Target, a MerR family DNA-binding transcriptional regulator from Alphaproteobacteria: MTRSAPPPTSISKAGTDERRRLYSTNELAASVGVTPRTVRFYEAQGLLQPQRAGIMRVYTYRDRARLALIRRGKRLGFSLQDIAEVLALYNVDPVRTEHARAAIKKARGRIAELEEKMTDLQQTLRELRKLEQQATAQLTTHQDDTGLKSRDKGRHR

Starting design, a 63-residue minibinder: EEITLEEAKEEVEEALKKKPGDQKLAFLLFAINFILENFPGPDFEADKQSFAEEVIEFLKKQQ

Predicted complex (target, then binder):
Amino acid sequence: MTRSAPPPTSISKAGTDERRRLYSTNELAASVGVTPRTVRFYEAQGLLQPQRAGIMRVYTYRDRARLALIRRGKRLGFSLQDIAEVLALYNVDPVRTEHARAAIKKARGRIAELEEKMTDLQQTLRELRKLEQQATAQLTTHQDDTGLKSRDKGRHR
Amino acid sequence: EEITLEEAKEEVEEALKKKPGDQKLAFLLFAINFILENFPGPDFEADKQSFAEEVIEFLKKQQ
């Protein structure tokens, strides 16, 4: 039977396992050093947006970071409005962000490949046009010399 | 085109120099420092990158 280990009462430097950790309302509150009522208050204000597992609220390490920022910001005298606006910048779902970043990276890679192919194609066209010009010049010069020596000189006979 | 959270911090510091009494920018700088200090290392890089991108967009909307 897993009794909950006491969660940390203050924010500490995060380790690998903390990213995967999920919190109940009570666990989240204890981990930041606030009451569960405070957590519910900030949820009602839209500053925390837990996921649901049935009837249970489930918070993540990002929710812990958000709650710690709210607590420290209020202690430092910042308005809830300014805190909320800044938290909105940290509200992006990491899974959706990872998908968007992967798509951007893939698109940038494809664009770079196409740009490289375009450069190669342009160089090939320049080389072919140069060859065409050289061949045309040789044909014009050769026609003058050939005209002087060809059928007009076959008067032996 | 990928900006780090440390680079975003520098942009906020520059913006704060232009608006030294701006409380929203002051708290934004505090939040960036909090994330950098409390979520070091590569495991949180996606979170930091996402935050950095939002910070830069926020600063563009300011001016």

The site was a largely helical, hydrophobic surface with charged edges. The binder's second helix laid Phe27, Phe30, Ala31 and Phe34 around target Leu69, while its third helix covered target Leu89 and Tyr90. At one edge binder Lys24 paired with target Glu85, and at the other binder Asp43, Phe44 and Asp47 met target Thr16, Arg19, Tyr61 and Arg62. All structures and outcomes were computed, not measured, with binding changes reflecting how a structure prediction model rated each interface.

Each mutant was built on the working design, the best so far, which was initially the starting design. Substituted residues always belonged to the binder, and their contact partners to the target.

The first mutant changed glutamate 1 to serine, glutamate 2 to proline and phenylalanine 51 to leucine. Glu1 had no steady partner, Glu2 grazed Arg101, and Phe51 rested on Leu89 and Tyr90. The set was predicted to diminish binding greatly. No reliable pose emerged, perhaps because leucine covered less surface than the ring.

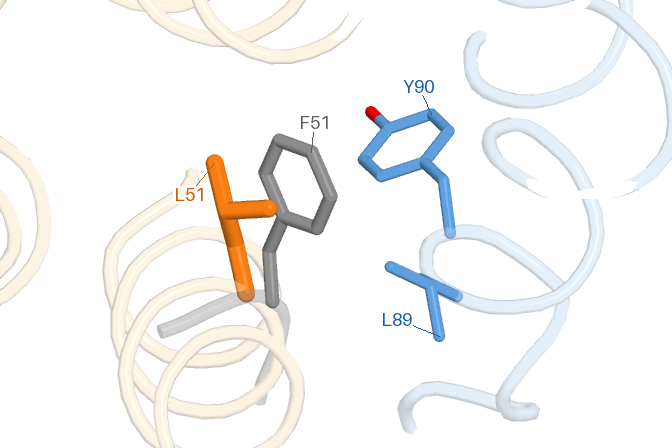
Phenylalanine 51 to leucine, overlaid on the earlier pose, with the old side chain gray, the new orange, and target Leu89 and Tyr90 blue. Here and below, any dashes link polar atoms that lie close in one sampled model; the description keeps to bonds found in a majority of the models.

Next came phenylalanine 27 to isoleucine, proline 40 to isoleucine and aspartate 47 to tryptophan. Phe27 lay among Leu69, Gly73, Phe78, Ile83 and Val86, Pro40 had no lasting contact, and Asp47 bonded to Tyr61 and Arg62. Predicted binding diminished sharply. The binder could not be placed confidently, plausibly from losing both central packing and a salt bridge.

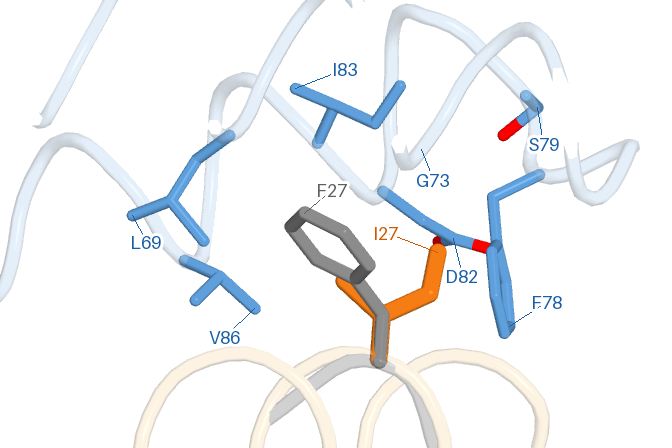
Phenylalanine 27 to isoleucine, overlaid near target Leu69, Phe78 and Ile83.

Phenylalanine 30 to tryptophan was combined with glutamate 54 to methionine and phenylalanine 58 to leucine. Phe30 touched Leu69, Arg72 and Leu76, and the other two shared Leu89. This was predicted to diminish binding severely, leaving the pose uncertain. The larger ring at 30 may not have fitted.

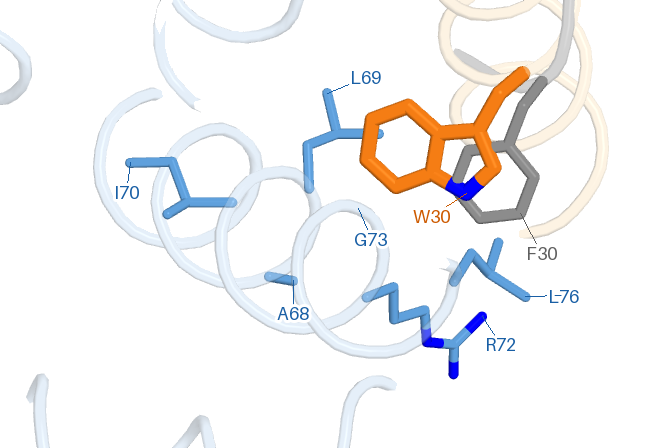
Phenylalanine 30 to tryptophan, overlaid near target Leu69, Arg72 and Leu76.

Another mutant took alanine 31 to methionine, phenylalanine 34 to tyrosine and phenylalanine 51 to leucine. Ala31 faced Leu69, Phe34 met Ile11, Ala68 and Leu69, and Phe51 covered Leu89 and Tyr90. Modelled binding was greatly diminished, with no dependable pose. Crowding at 31 or lost coverage at 51 could have been responsible.

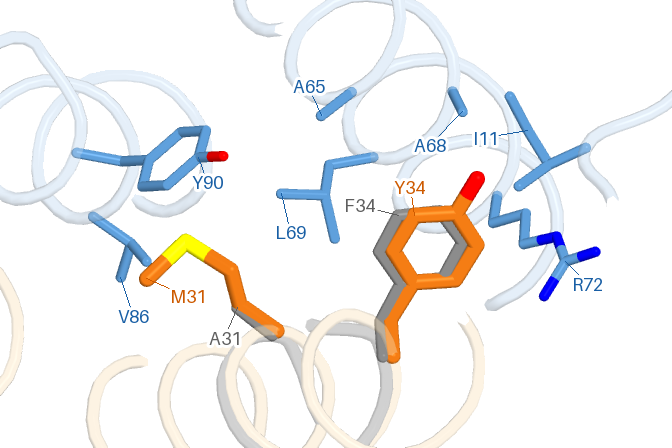
Phenylalanine 34 to tyrosine and alanine 31 to methionine, overlaid near target Ala68 and Leu69.

Alanine 46 to lysine, glutamate 54 to lysine and phenylalanine 58 to tyrosine altered the third helix. Ala46 had no regular partner, Glu54 touched Leu89 and Val92, and Phe58 touched Leu89. Together they were predicted to diminish binding. Tyr58 gained a hydrogen bond to Glu85, but Lys54 kept only Leu89, Lys46 merely brushed Arg19, and binder Asn38 left Ile11. The added positive charge may have been unfavorable.

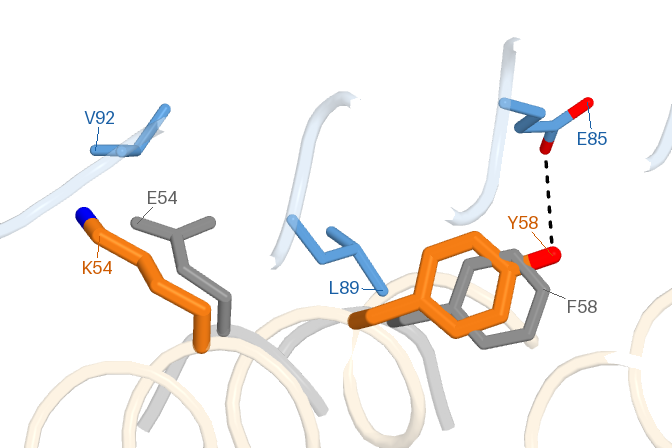
Phenylalanine 58 to tyrosine and glutamate 54 to lysine, with target Glu85, Leu89 and Val92.

Phenylalanine 44 to glutamine was paired with aspartate 47 to tryptophan. Phe44 lay against Arg19 and Tyr61, while Asp47 hydrogen-bonded to Tyr61 and formed a salt bridge with Arg62. The pair was predicted to diminish binding strongly. Gln44 kept the same neighbors, and Trp47 leaned on Arg62, Tyr90 and Pro94 without either polar bond. Bulk was apparently a poor replacement for charge at this basic edge.

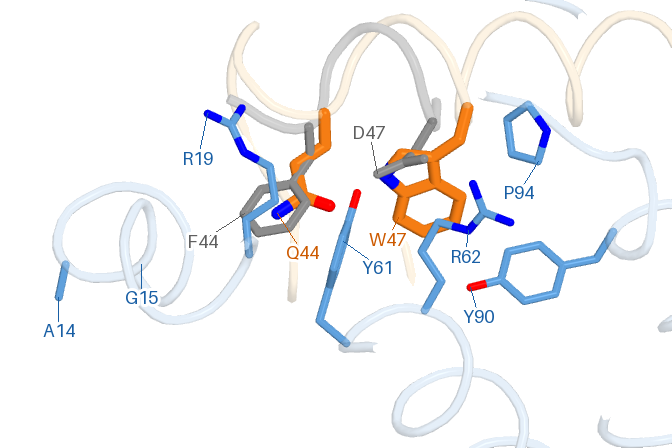
Aspartate 47 to tryptophan and phenylalanine 44 to glutamine, with target Arg19, Tyr61 and Arg62.

Phenylalanine 34 to tryptophan, glutamate 54 to asparagine and phenylalanine 58 to tryptophan replaced one residue on Ile11, Ala68 and Leu69 and two on Leu89. Predicted binding stayed about level. Trp34 traded Ile11 for Ala65, Asn54 hydrogen-bonded to the Leu89 backbone, and Trp58 bonded to Glu85. These positions seemed tolerant, though the new bonds brought no net gain.

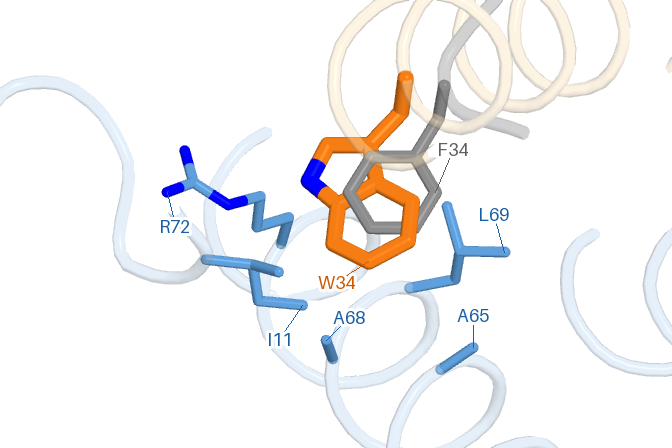
Phenylalanine 34 to tryptophan, with target Ala65, Ala68 and Leu69.

Phenylalanine 27 to tyrosine came with alanine 31 to leucine and glutamate 45 to aspartate. Phe27 filled the patch between Leu69 and Phe78, Ala31 touched Leu69, and Glu45 had no stable contact. Computed binding diminished steeply, and no convincing pose remained. A buried hydroxyl at 27 or extra bulk at 31 probably disturbed the close packing.

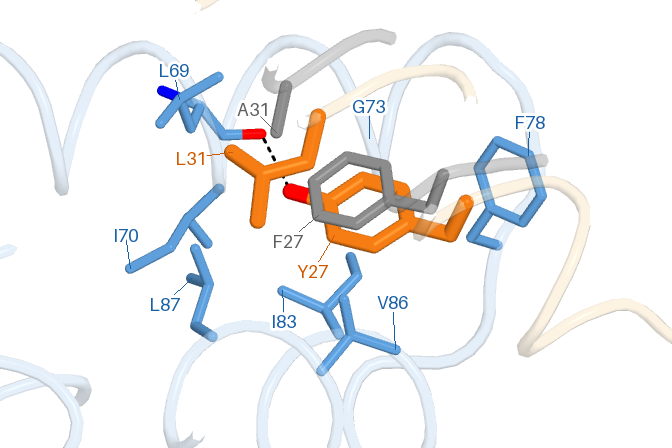
Phenylalanine 27 to tyrosine and alanine 31 to leucine, with target Leu69, Phe78 and Val86.

Glutamate 2 to asparagine, leucine 28 to methionine and valine 55 to glutamine followed. Leu28 sat on Val86, whereas Glu2 only skimmed Arg101 and Val55 only skimmed Leu89. The mutant was predicted to diminish binding greatly and had no trustworthy placement. A polar residue at 55 might have unsettled the binder's own helix packing.

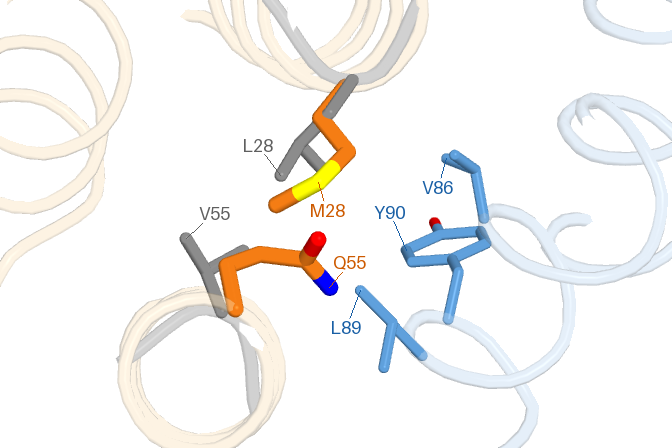
Leucine 28 to methionine and valine 55 to glutamine, overlaid near target Val86 and Leu89.

Glutamine 49 to aspartate joined phenylalanine 51 to valine and glutamate 54 to alanine. Gln49 grazed Arg101, Phe51 covered Leu89 and Tyr90, and Glu54 met Leu89 and Val92. Expected binding was much diminished, with the pose unresolved. Two smaller side chains likely left target Leu89 poorly covered.

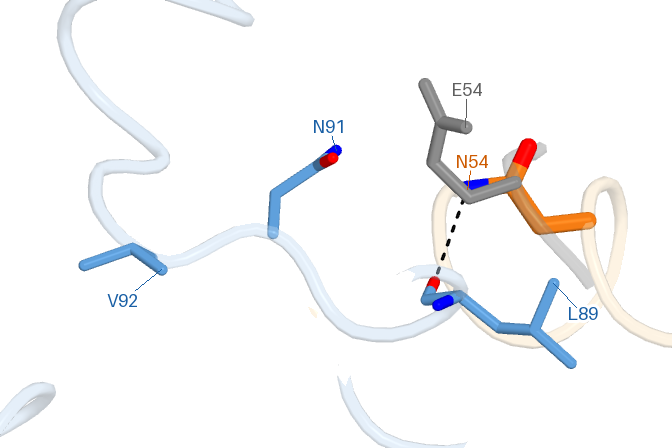
Glutamate 54 to asparagine, with target Leu89, Asn91 and Val92.

Just before that mutant, the same working design had received glutamate 1 to serine and glutamate 54 to asparagine. Glu1 had no steady partner, and Glu54 met Leu89 and Val92. Predicted binding was essentially unchanged. Asn54 again bonded to the Leu89 backbone, binder Asp43 gained a salt bridge with Arg19, and binder Asp47 lost Tyr61. The charge at 54 appeared dispensable, which made the loss of Phe51 a likelier cause of the drop in the triple mutant that followed.

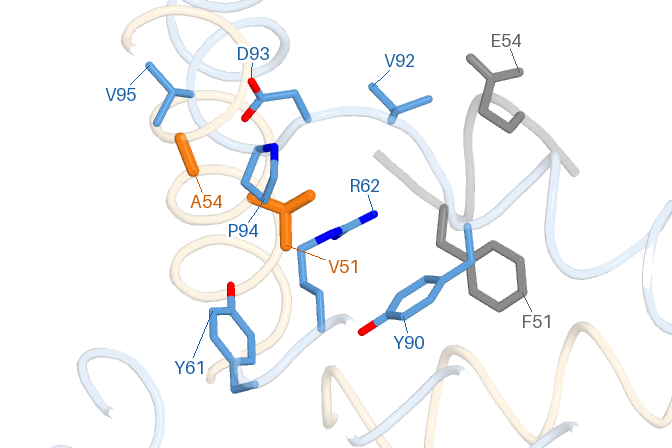
Phenylalanine 51 to valine and glutamate 54 to alanine, overlaid near target Tyr90 and Val92.

Phenylalanine 30 to alanine, phenylalanine 34 to tryptophan and glutamate 37 to phenylalanine altered the second helix. Both old rings touched Leu69, while Glu37 had no consistent contact. These were predicted to diminish binding sharply, and the binder found no secure position. Since Trp34 had been tolerated, removal of the Phe30 ring was a likely cause.

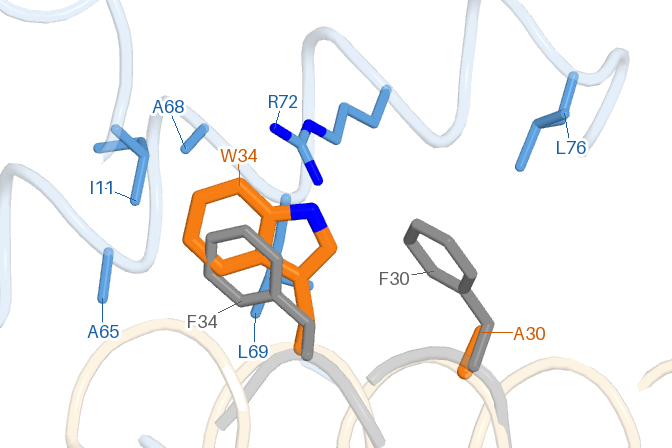
Phenylalanine 34 to tryptophan and phenylalanine 30 to alanine, overlaid near target Leu69 and Arg72.

Asparagine 33 to aspartate was paired with phenylalanine 34 to tyrosine. Asn33 had no steady partner, and Phe34 touched Ile11, Ala68 and Leu69. The pair was predicted to boost binding and entered the working design. Tyr34 lay against Ala65, Ala68, Leu69 and Arg72, Asp33 stayed without a partner, and binder Asn38 lost Ile11. A polar-tipped ring and a nearby negative charge may both have suited Arg72, but their effects were not separated.

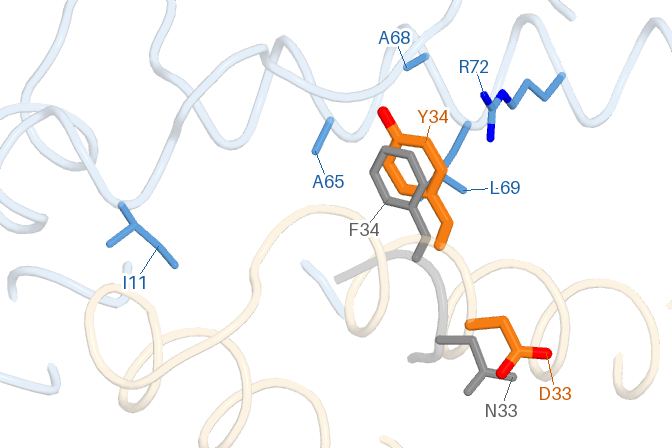
Phenylalanine 34 to tyrosine and asparagine 33 to aspartate, with target Ala65, Leu69 and Arg72.

The next mutant changed lysine 24 to tyrosine, phenylalanine 51 to methionine and valine 55 to tyrosine. Lys24 met Asp82 and Glu85, Phe51 covered Leu89 and Tyr90, and Val55 brushed Leu89. Modelled binding diminished greatly, with no reliable pose. Losing either the salt bridge or the ring at 51 could have explained it.

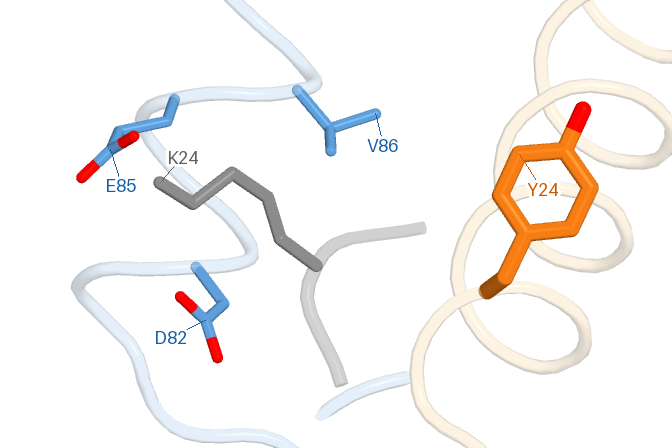
Lysine 24 to tyrosine, overlaid near target Asp82, Glu85 and Val86.

Lysine 24 to tyrosine was also tried with glutamate 1 to leucine and phenylalanine 51 to isoleucine. Lys24 paired with Glu85, Glu1 had no regular contact, and Phe51 rested on Leu89 and Tyr90. This was predicted to diminish binding severely. Placement was again uncertain, possibly through the same two losses.

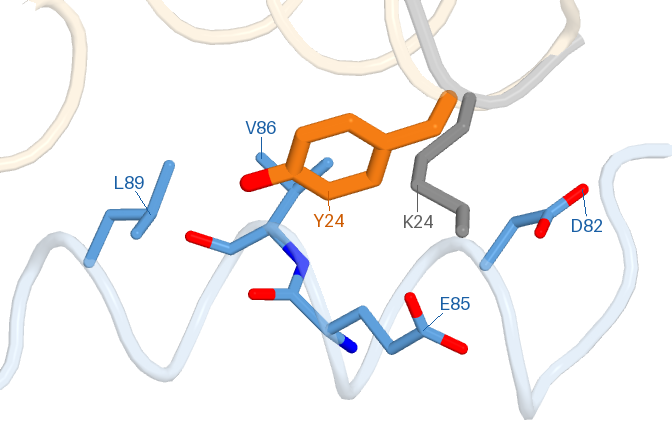
Lysine 24 to tyrosine, overlaid near target Asp82, Glu85 and Leu89.

Phenylalanine 30 to asparagine came with proline 40 to valine and glutamate 54 to tyrosine. Phe30 lay on Leu69, Arg72 and Leu76, Pro40 had no lasting partner, and Glu54 touched Leu89. Predicted binding was heavily diminished, and no clear pose formed. A small polar residue at 30 probably suited the target's leucines poorly.

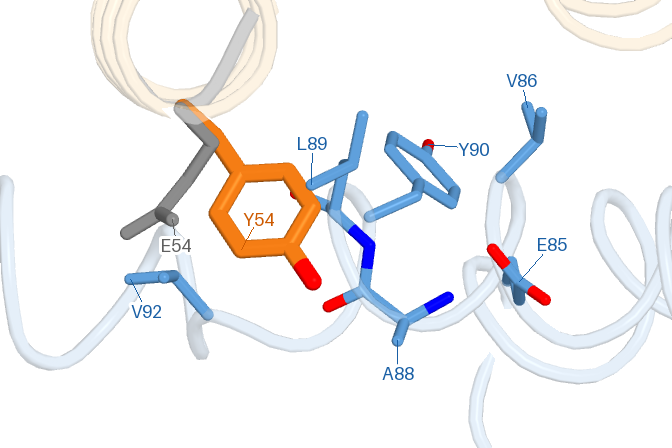
Glutamate 54 to tyrosine, overlaid near target Leu89 and Val92.

Isoleucine 3 to methionine, glutamine 23 to serine and lysine 48 to asparagine were made together. Only Gln23 had a steady contact, with Phe78. The mutant was predicted to boost binding, and all three substitutions were carried forward. Ser23 kept Phe78 and hydrogen-bonded to Asp82, Asn48 grazed Arg62, and Met3 had no stable partner. Binder Asp47 gained a salt bridge with Arg19 and a backbone hydrogen bond to Arg62, so either edge may have supplied the benefit.

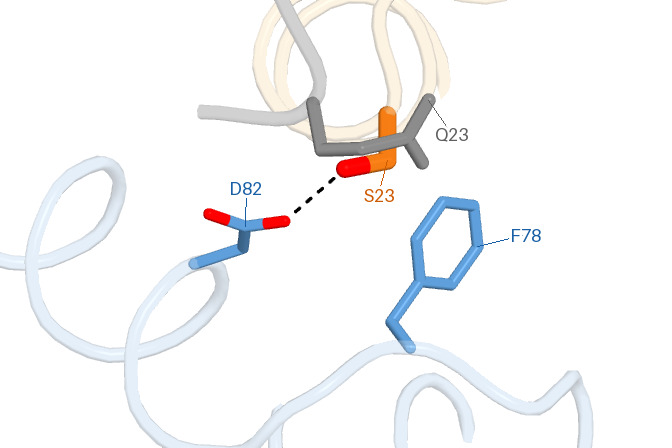
Glutamine 23 to serine, with target Phe78 and Asp82.

Isoleucine 35 to phenylalanine and phenylalanine 58 to tryptophan replaced residues on Tyr90 and Leu89, respectively. Computed binding diminished sharply. Phe35 added Leu69 and Trp58 bonded to Glu85, while binder Asp43 loosened from Thr16 and binder Asp47 exchanged its backbone bond to Arg62 for a salt bridge. As Trp58 had been tolerated earlier, bulk at 35 was the likelier problem.

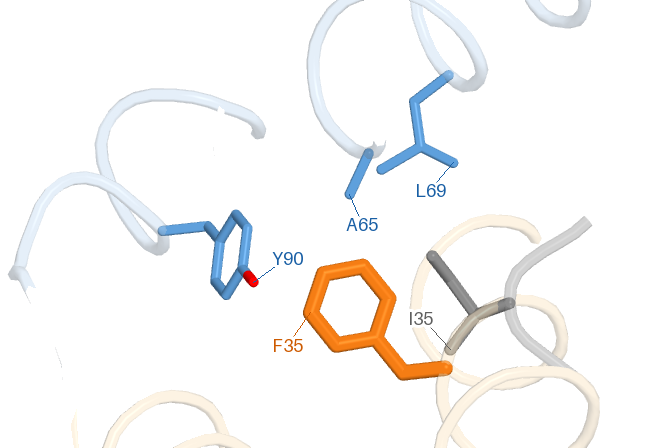
Isoleucine 35 to phenylalanine, with target Ala65, Leu69 and Tyr90.

Alanine 31 to methionine was combined with aspartate 43 to glutamate. Ala31 faced Leu69, and Asp43 touched Gly15 and hydrogen-bonded to Thr16. The combination was predicted to diminish binding greatly. Met31 reached Leu69, Val86, Leu87 and Tyr90, but Glu43 made only a backbone hydrogen bond to Arg19, and binder Ser23 lost Phe78. Methionine may have wedged the surfaces apart, or glutamate may have been too long for the Thr16 bonds.

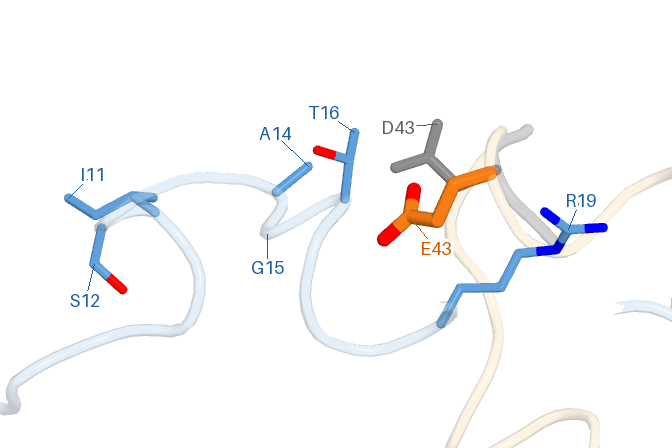
Aspartate 43 to glutamate, with target Gly15, Thr16 and Arg19.

The best design overall carried Met3, Ser23, Asp33, Tyr34 and Asn48, had a confidently modelled interface, and was predicted to bind better than the start: EEMTLEEAKEEVEEALKKKPGDSKLAFLLFAIDYILENFPGPDFEADNQSFAEEVIEFLKKQQ

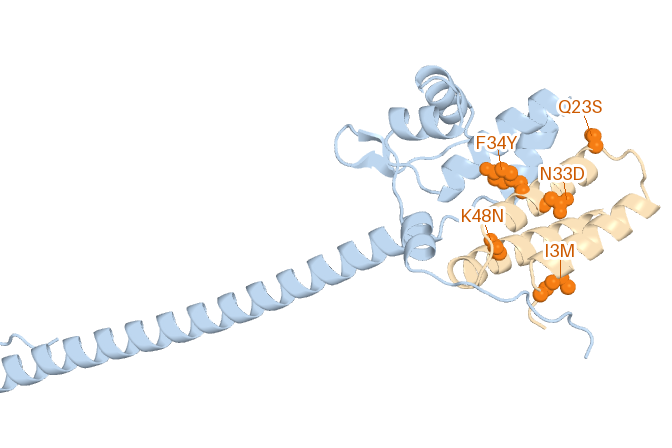
The final complex, with the target pale blue, the binder pale orange and side chains that differ from the start as orange spheres.

The predictions favored an aromatic core, with binder Phe27 and Phe30 around target Leu69 and binder Phe51 on target Leu89 and Tyr90, alongside a small Ala31 and a moderate Ile35. Every mutant that altered one of these fared far worse, although each carried other substitutions too. Position 34 accepted several aromatic rings, with tyrosine beside Asp33 in the best design, while 54 and 58 tolerated asparagine and tryptophan.

At the edges, the predictions favored binder Ser23 and Lys24 toward target Asp82 and Glu85, and short acidic side chains at 43 and 47, flanking Phe44, toward target Thr16, Arg19, Tyr61 and Arg62. They argued against replacing the core phenylalanines, enlarging 31 or 35, or trading the edge charges for bulky rings.